Substitutions in a minibinder against a bacterial HNH endonuclease

The target was a bacterial HNH endonuclease, or possibly one domain of it.

Target sequence: MSKSRSRGSRGDGGSWSEAEKAAVWRKGDIIAGHDPRIWRSDKCGSKIKWDQYGTLGIYGWEIDHIKPVSRGGGDELSNLQPLHWSNNRSKGDDYPHWRCAS

Starting binder sequence: QEGVNLKGLSDEERDKVQQQAMVRFVKKDPGHMEEFAEHSKALPPELALFFAKSLRNALREAGAPESLRKAAEEQYAKYAQ

Folding the sequences together gives this model.
């Protein structure tokens, strides 16, 4: 039995390591003209900033389970992506089809 | 995925859409301004100031209702000392 988990956490509700966070970050798209250590874009094209991880800032982002935990998705890197917090809220537990935020 | 997708937009256009996402967030639910304020308490002060300034500027640019603009000014003033 799992407890209610916070959006953006591991399947068991725990925190991601710095190495895991960096690996997920590198899955974000490179933005021409921007330093990819600081800036990326998510699958929806929203800009995300490395140091705004876990915030509600304009470039805030979270680690998303592509196949949601509630649907049996695991913590493997292939099932993870960086998403802007608004896109993550729009996605919710929708899978495999989901909507980017407007 | 579906919905609004920002791929193909310029850097400035993406910034504008993402600013509007913040505006929609605080307009959608009376509790969302409080959620923003609560999240800010856990941040380093300079980051909290940056986020408060960003929200205030986004609401000003969008011509948001005066009550929301005033709330955002008060949030900004909290950190602008």
């Amino acid at each position: 039995m799992s407890k209610s988990r916070s959006r953006g956490s591991r399947g068991d509700g725990g925190s991601w390591s710095e190495a895991e966070k960096a690996a997920v970050w590198r899955k974000g798209d490179i933005i021409a003209g921007h330093d990819p250590r600081i800036w990326r874009s998510d699958k929806c094209g929203s800009k995300i900033k490395w140091d705004q991880y876990g915030t509600l800032g304009i470039y805030g982002w979270e680690i998303d389970h592509i196949k949601p935990v509630s649907r049996g998705g695991g913590d493997e890197l292939s099932n993870l992506q960086p998403l802007h917090w608004s896109n993550n809220r729009s996605k919710g537990d929708d899978y495999p089809h989901w909507r980017c935020a407007s | 995925q579906e919905g609004v997708n920002l791929k193909g937009l310029s850097d400035e256009e993406r910034d504008k859409v993402q600013q509007q996402a913040m505006v929609r967030f605080v307009k959608k639910d009376p509790g969302h301004m409080e959620e923003f304020a609560e999240h800010s308490k856990a941040l380093p002060p300079e980051l909290a100031l940056f986020f408060a300034k960003s929200l205030r500027n986004a609401l000003r640019e969008a011509g948001a209702p005066e009550s929301l603009r005033k709330a955002a000014e008060e949030q900004y003033a909290k950190y602008a000392q």

All structures and binding outcomes described here were computational predictions, and none was measured.

1. What p.Asn5Phe did to predicted binding was weaken it. In the binder's N-terminal loop, Asn5 had rested against target Cys44, which the phenyl ring only grazed. Nearby, binder Gln1, Val4 and Lys7 lost contact with target Cys100, Ser102 and Cys44, respectively, suggesting that the ring unsettled the loop. The starting design remained the running best.

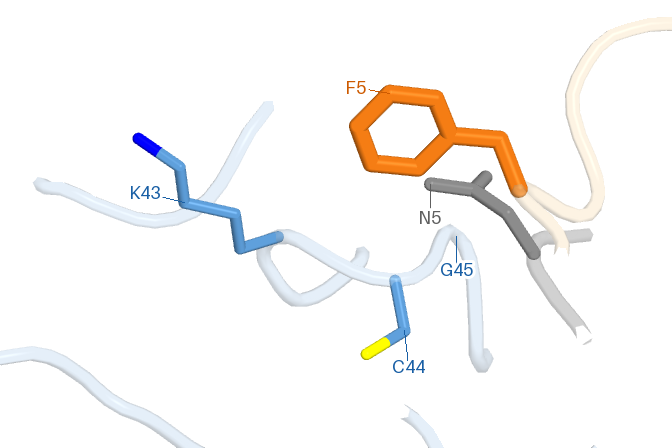
The p.Asn5Phe site, with the old side chain in gray, the new one in orange, and target Lys43, Cys44 and Gly45 in blue. The close-ups each come from a single predicted structure, whose polar contacts are dashed; the text follows the consensus of the predictions, so the two can differ.

2. Next came p.Gln18Trp, which greatly diminished predicted binding. From helix 1 of the binder, Gln18 had lain against target Ser46, Lys47 and Ile58 and hydrogen-bonded to the backbone of the latter two. The variant could not be placed reliably on the target and was dropped. The indole was probably too large for this site and unable to reproduce the amide's bonds.

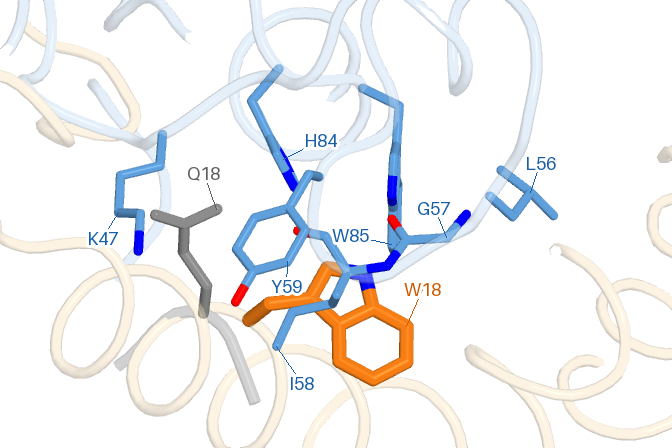
The p.Gln18Trp variant laid onto the earlier design's pose, near target Lys47, Ile58, Tyr59 and His84.

3. With p.Ala21Arg, predicted affinity went up. Ala21, in helix 1, had scarcely reached the target, whereas arginine hydrogen-bonded to target Ser46 and to the backbone of Ala101 and Ser102. Its length and hydrogen-bond donors apparently suited the gap beside the target's C-terminal end. Binder Val4 and His39 also gained bonds to the target backbone, although Gln1 lost its packing. This variant became the running best.

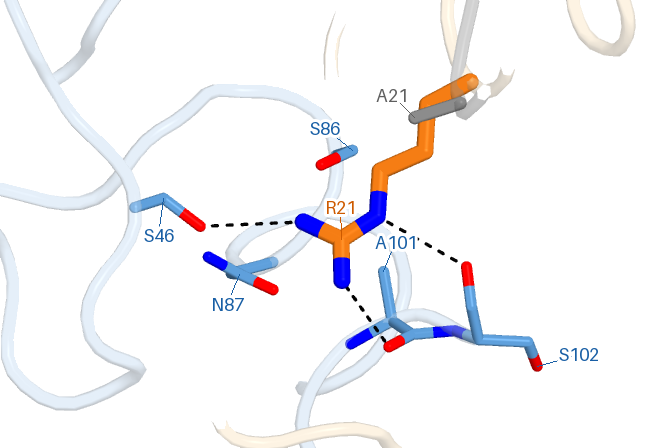
The p.Ala21Arg site with target Ser46, Ser86, Ala101 and Ser102.

4. The effect of p.Arg14His was to weaken modelled binding. Arg14, in helix 1, had hydrogen-bonded to the backbone of target Gly45. The shorter histidine lay against target Ser46 and Lys47 without making that bond, and binder Gln18 lost its own bond to the Lys47 backbone. Either loss could have contributed, and Arg14 was retained.

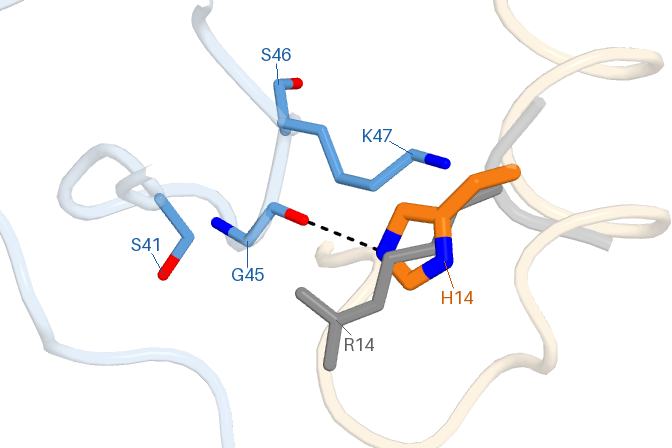
The p.Arg14His site with target Gly45, Ser46 and Lys47.

5. When p.Asp11Glu was examined, predicted binding was essentially unaffected. At this helix 1 position, both acids hydrogen-bonded to target His34 and formed a salt bridge with target Lys47. The extra methylene seemed to be accommodated without adding anything, and the running best stood.

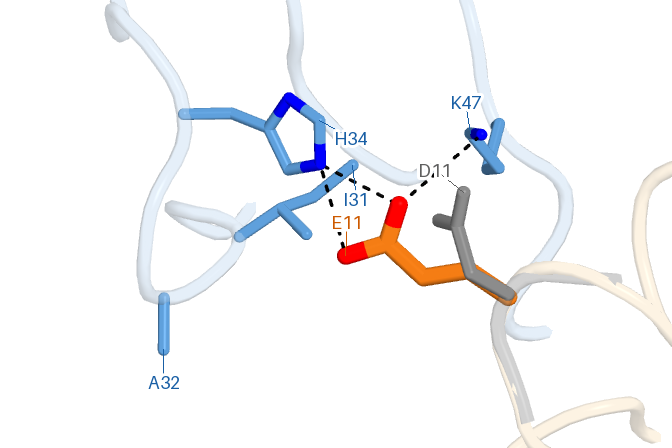
The p.Asp11Glu site with target His34 and Lys47.

6. For p.His39Arg, computed affinity rose. In helix 2, His39 had hydrogen-bonded to the backbone of target Gly54 and leaned on Leu56. Arginine preserved both interactions, adding contact with target Thr55 and a salt bridge to Glu62, despite approaching the like charges of target Arg7 and Arg89. A flexible chain may have fitted this loop better than the imidazole ring, so the gain need not have come from charge. The substitution joined Arg21 in the running best.

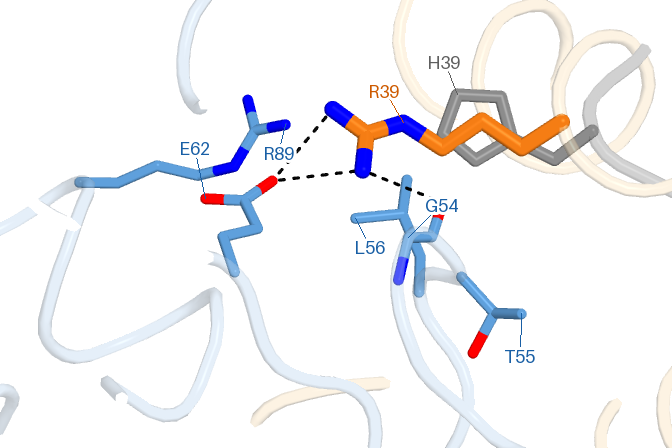
The p.His39Arg site with target Gly54, Thr55, Leu56, Glu62 and Arg89.

7. What p.Asp11Glu did on this new background was leave predicted binding about as it was. Glutamate again reproduced the aspartate's interactions with target His34 and Lys47, and it was not carried forward.

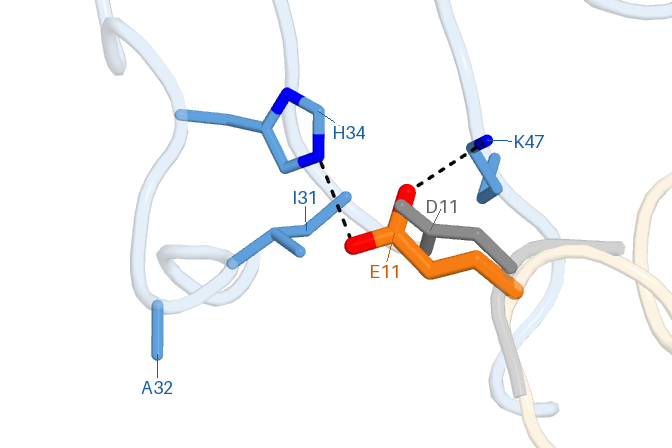
The p.Asp11Glu site with target Ile31, Ala32, His34 and Lys47.

8. The next variant carried p.Phe50Met, and modelled binding was little affected. Phe50, in helix 3, had only brushed target Gln52, and methionine made similarly marginal contact with target Lys49. Neither hydrophobic side chain seemed to contribute much in this pose, and Phe50 stayed.

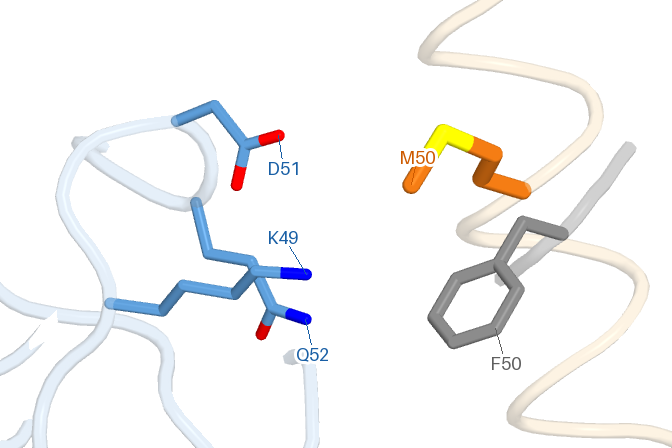
The p.Phe50Met site with target Lys49, Asp51 and Gln52.

9. With p.Val4Tyr, predicted affinity stayed flat. Like valine, tyrosine in the binder's N-terminal loop lay against target Ser102, but the main-chain hydrogen bond to target Ala101 disappeared. That bond was apparently dispensable, while the larger ring found no new partner. Val4 was kept.

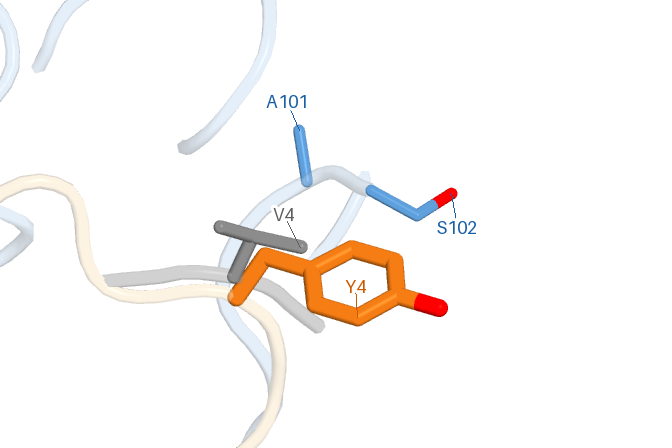
The p.Val4Tyr site with target Ala101 and Ser102.

10. What p.Leu6Val did to computed binding was weaken it. Valine preserved this loop position's main-chain bond to target Cys44 and its contacts with Gly45 and Ser46, so the local contacts did not explain the result. Losses appeared elsewhere, including the salt bridge from binder Lys7 to target Asp29 and the packing of binder Asp11 against target His34. The shorter, beta-branched side chain may have changed how the loop sat. Leu6 remained.

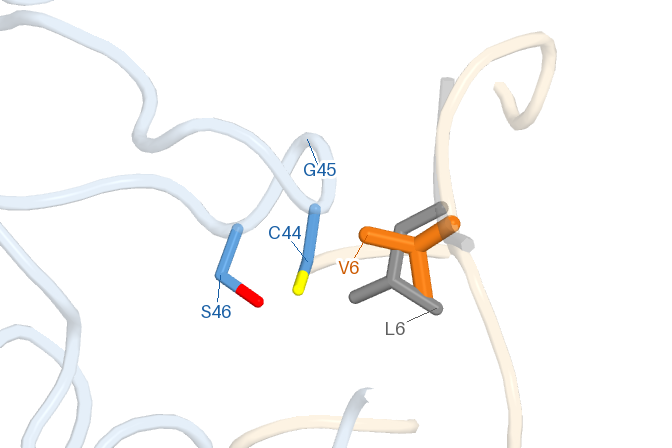
The p.Leu6Val site with target Cys44, Gly45 and Ser46.

11. When p.Gln18Glu was examined, predicted binding was sharply diminished. Glutamate hydrogen-bonded to target Ser46, His84 and Ser86, but gave up glutamine's bonds to the backbone of target Lys47 and Ile58. The side chains are nearly the same size, which pointed to chemistry as the cause: a carboxylate cannot donate a hydrogen bond to a backbone carbonyl, and its charge is costly to bury. The running best kept Gln18.

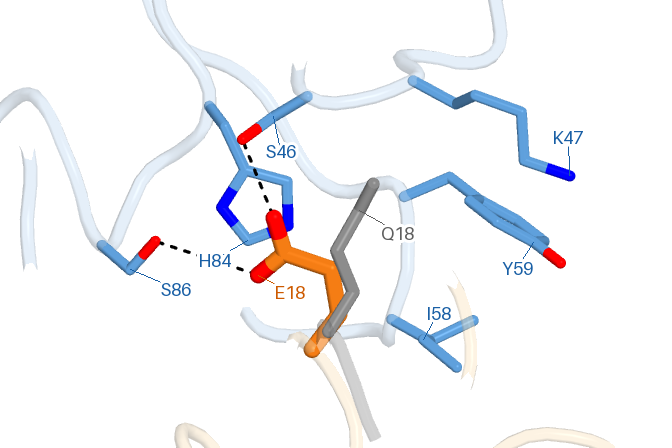
The p.Gln18Glu site with target Ser46, Lys47, Ile58, His84 and Ser86.

12. For p.Phe51Asn, predicted affinity went up. The phenyl ring on helix 3 had touched target Gln52, Thr55 and Gly57, and asparagine traded that packing for a hydrogen bond to Gln52. A small amide plausibly suited this polar patch better. It may also have let the binder settle, since binder Gln18 gained contact with target Ile58, and binder Leu47 with target Asp51. Asn51 was carried forward with Arg21 and Arg39.

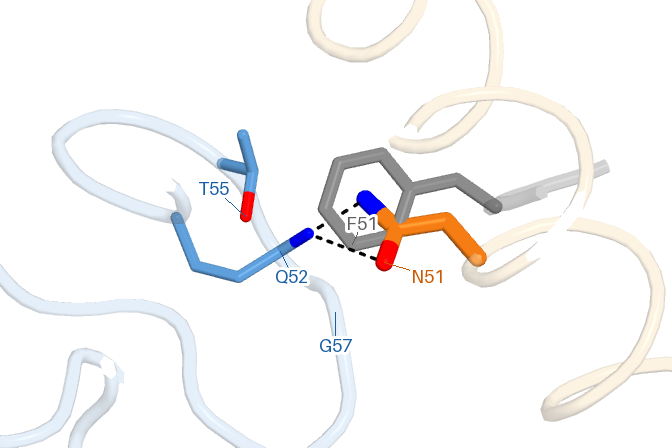
The p.Phe51Asn site with target Gln52, Thr55 and Gly57.

13. The effect of p.Leu6Glu was to leave modelled binding much as it was. Glutamate maintained the loop's contacts with target Cys44, Gly45 and Ser46 and added a hydrogen bond to Ser46. The salt bridge from binder Lys7 to target Asp29 was lost here too, so its loss alone was unlikely to explain the valine result. Length or shape seemed more important than hydrophobicity at this position. Leu6 stayed.

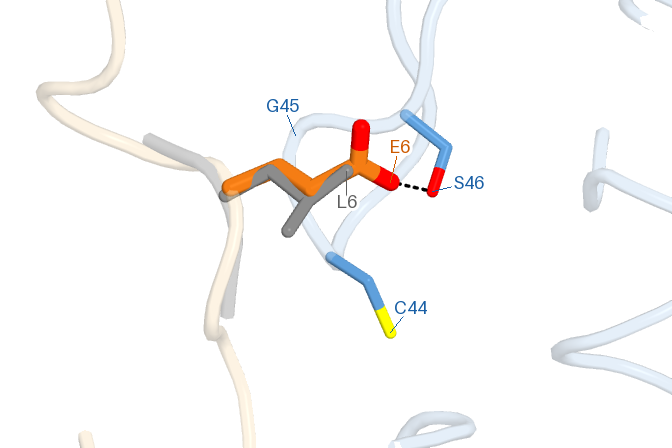
The p.Leu6Glu site with target Cys44, Gly45 and Ser46.

14. Then p.Asp11Glu was examined again, now alongside binder Asn51, and predicted binding was essentially unaffected. The hydrogen bond to target His34 and the salt bridge to target Lys47 persisted, and the running best did not change.

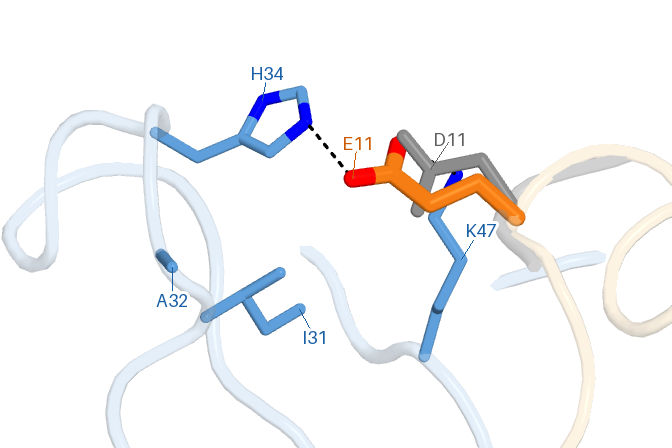
The p.Asp11Glu site beside target Ile31, His34 and Lys47.

15. With p.Met22Tyr, computed affinity fell steeply. Met22, in helix 1, had rested on target Gly57 and Ile58. Tyrosine kept those contacts, reached target Trp85 and hydrogen-bonded to the Leu56 backbone. Along the same helix, however, binder Arg21 lost a hydrogen bond to target Ser86, and binder Asp15 and Gln18 lost packing against target Tyr59 and Ile58, respectively. The rigid ring may have displaced its neighbours, though the mixed gains and losses did not fully explain so large a drop. Met22 was retained.

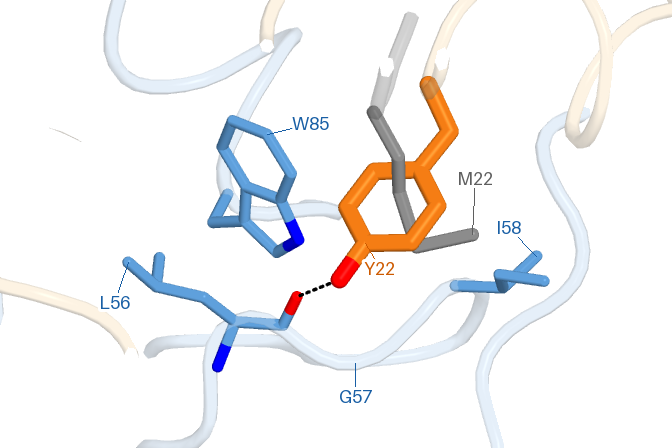
The p.Met22Tyr site with target Leu56, Gly57, Ile58 and Trp85.

16. What p.Glu2Asp did to predicted binding was leave it about the same. Near the binder's N terminus, glutamate had only skimmed target Ser102, and aspartate came just within reach of target Arg99 and Cys100. Neither acid appeared much engaged, and Glu2 stayed.

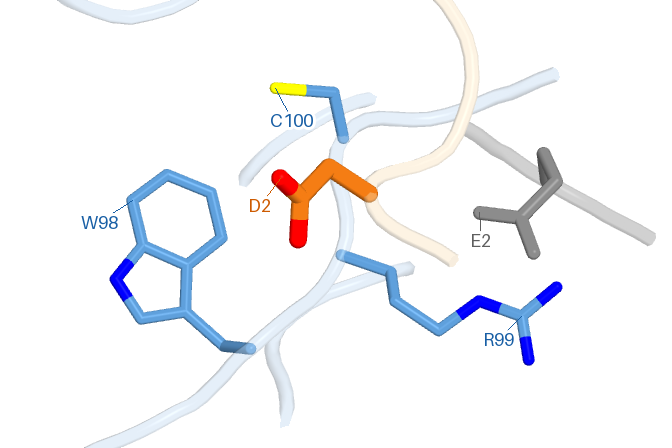
The p.Glu2Asp site, with the old binder laid onto the new pose, near target Trp98, Arg99 and Cys100.

17. Next came p.Asp11Leu, and modelled binding was largely unaffected. Leucine gave up the hydrogen bond to target His34 and the salt bridge to Lys47, instead nestling against both residues and target Ile31. Nonpolar contact may have compensated, as may a new salt bridge between binder Glu2 and target Arg99. The running best kept Asp11.

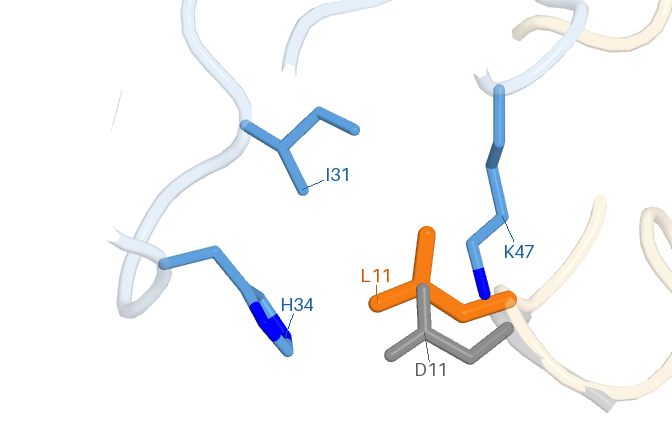
The p.Asp11Leu site with target Ile31, His34 and Lys47.

18. For p.Arg39Thr, predicted affinity was flat. Threonine stayed against target Thr55 and Leu56 and bonded to the backbone of Leu56 in place of Gly54. The salt bridge to target Glu62 disappeared, but so did the like-charge approach to target Arg89, and these changes may have offset each other. Arg39 was kept.

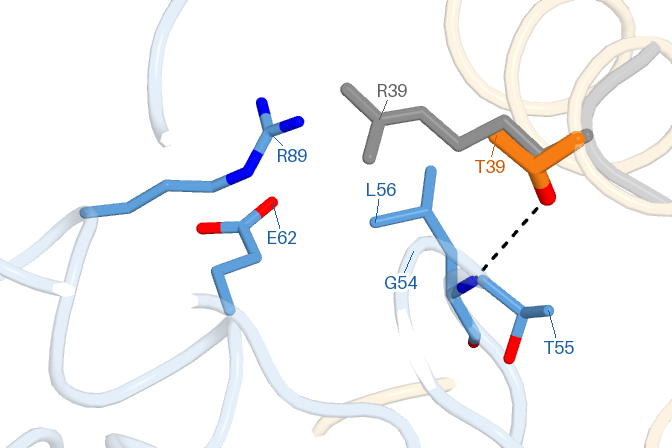
The p.Arg39Thr site with target Gly54, Thr55, Leu56, Glu62 and Arg89.

19. The effect of p.Arg39Leu was to leave computed binding roughly unchanged. Of arginine's interactions, leucine retained only the contact with target Leu56, again suggesting that the salt bridge was not essential. Histidine had also touched Leu56, so the contacts did not settle why it had fared less well than arginine. The running best stood.

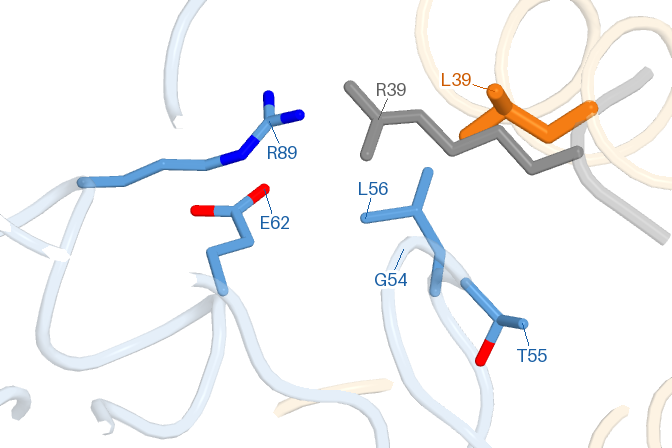
The p.Arg39Leu site with target Gly54, Thr55, Leu56, Glu62 and Arg89.

The best design overall was p.Ala21Arg+p.His39Arg+p.Phe51Asn. It was predicted to bind far better than the starting design, and its interface was modelled with confidence.

Final binder sequence: QEGVNLKGLSDEERDKVQQQRMVRFVKKDPGHMEEFAERSKALPPELALFNAKSLRNALREAGAPESLRKAAEEQYAKYAQ

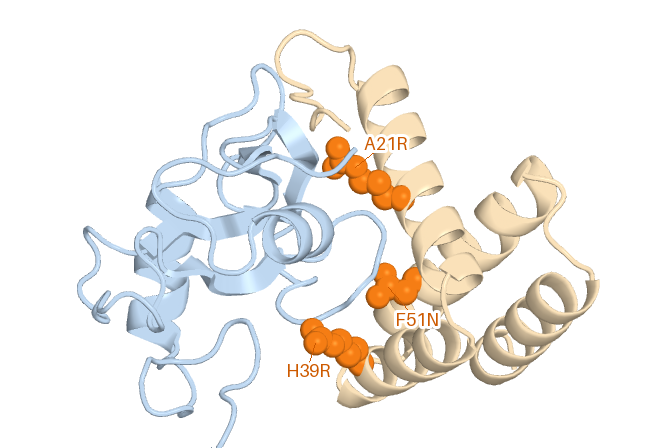
The whole final complex, with the target in pale blue, the binder in pale orange, and side chains that differ from the start as orange spheres.

Against this target, the predictions favored a binder whose helix 1 side chains hydrogen-bonded to the target's backbone: Arg14 to target Gly45, the neutral amide of Gln18 to target Lys47 and Ile58, and the long Arg21 to target Ala101 and Ser102. Beside them, they preferred a flexible methionine at binder position 22, over target Gly57 and Ile58. Binder Asp15, Arg24, Phe25 and Glu35 also lined the interface, but their importance went untested.

Outside that helix, the predictions favored a small polar residue at binder position 51, facing target Gln52, and arginine over histidine at 39, where threonine and leucine served about as well as arginine. The binder loop along target Cys44 to Ser46 accepted leucine or glutamate at position 6, and binder positions 2, 4, 11 and 50 tolerated the substitutions tried. Predicted binding suffered with phenylalanine at 5, valine at 6 or histidine at 14, and the choices most strongly disfavored were tryptophan or glutamate at 18 and tyrosine at 22.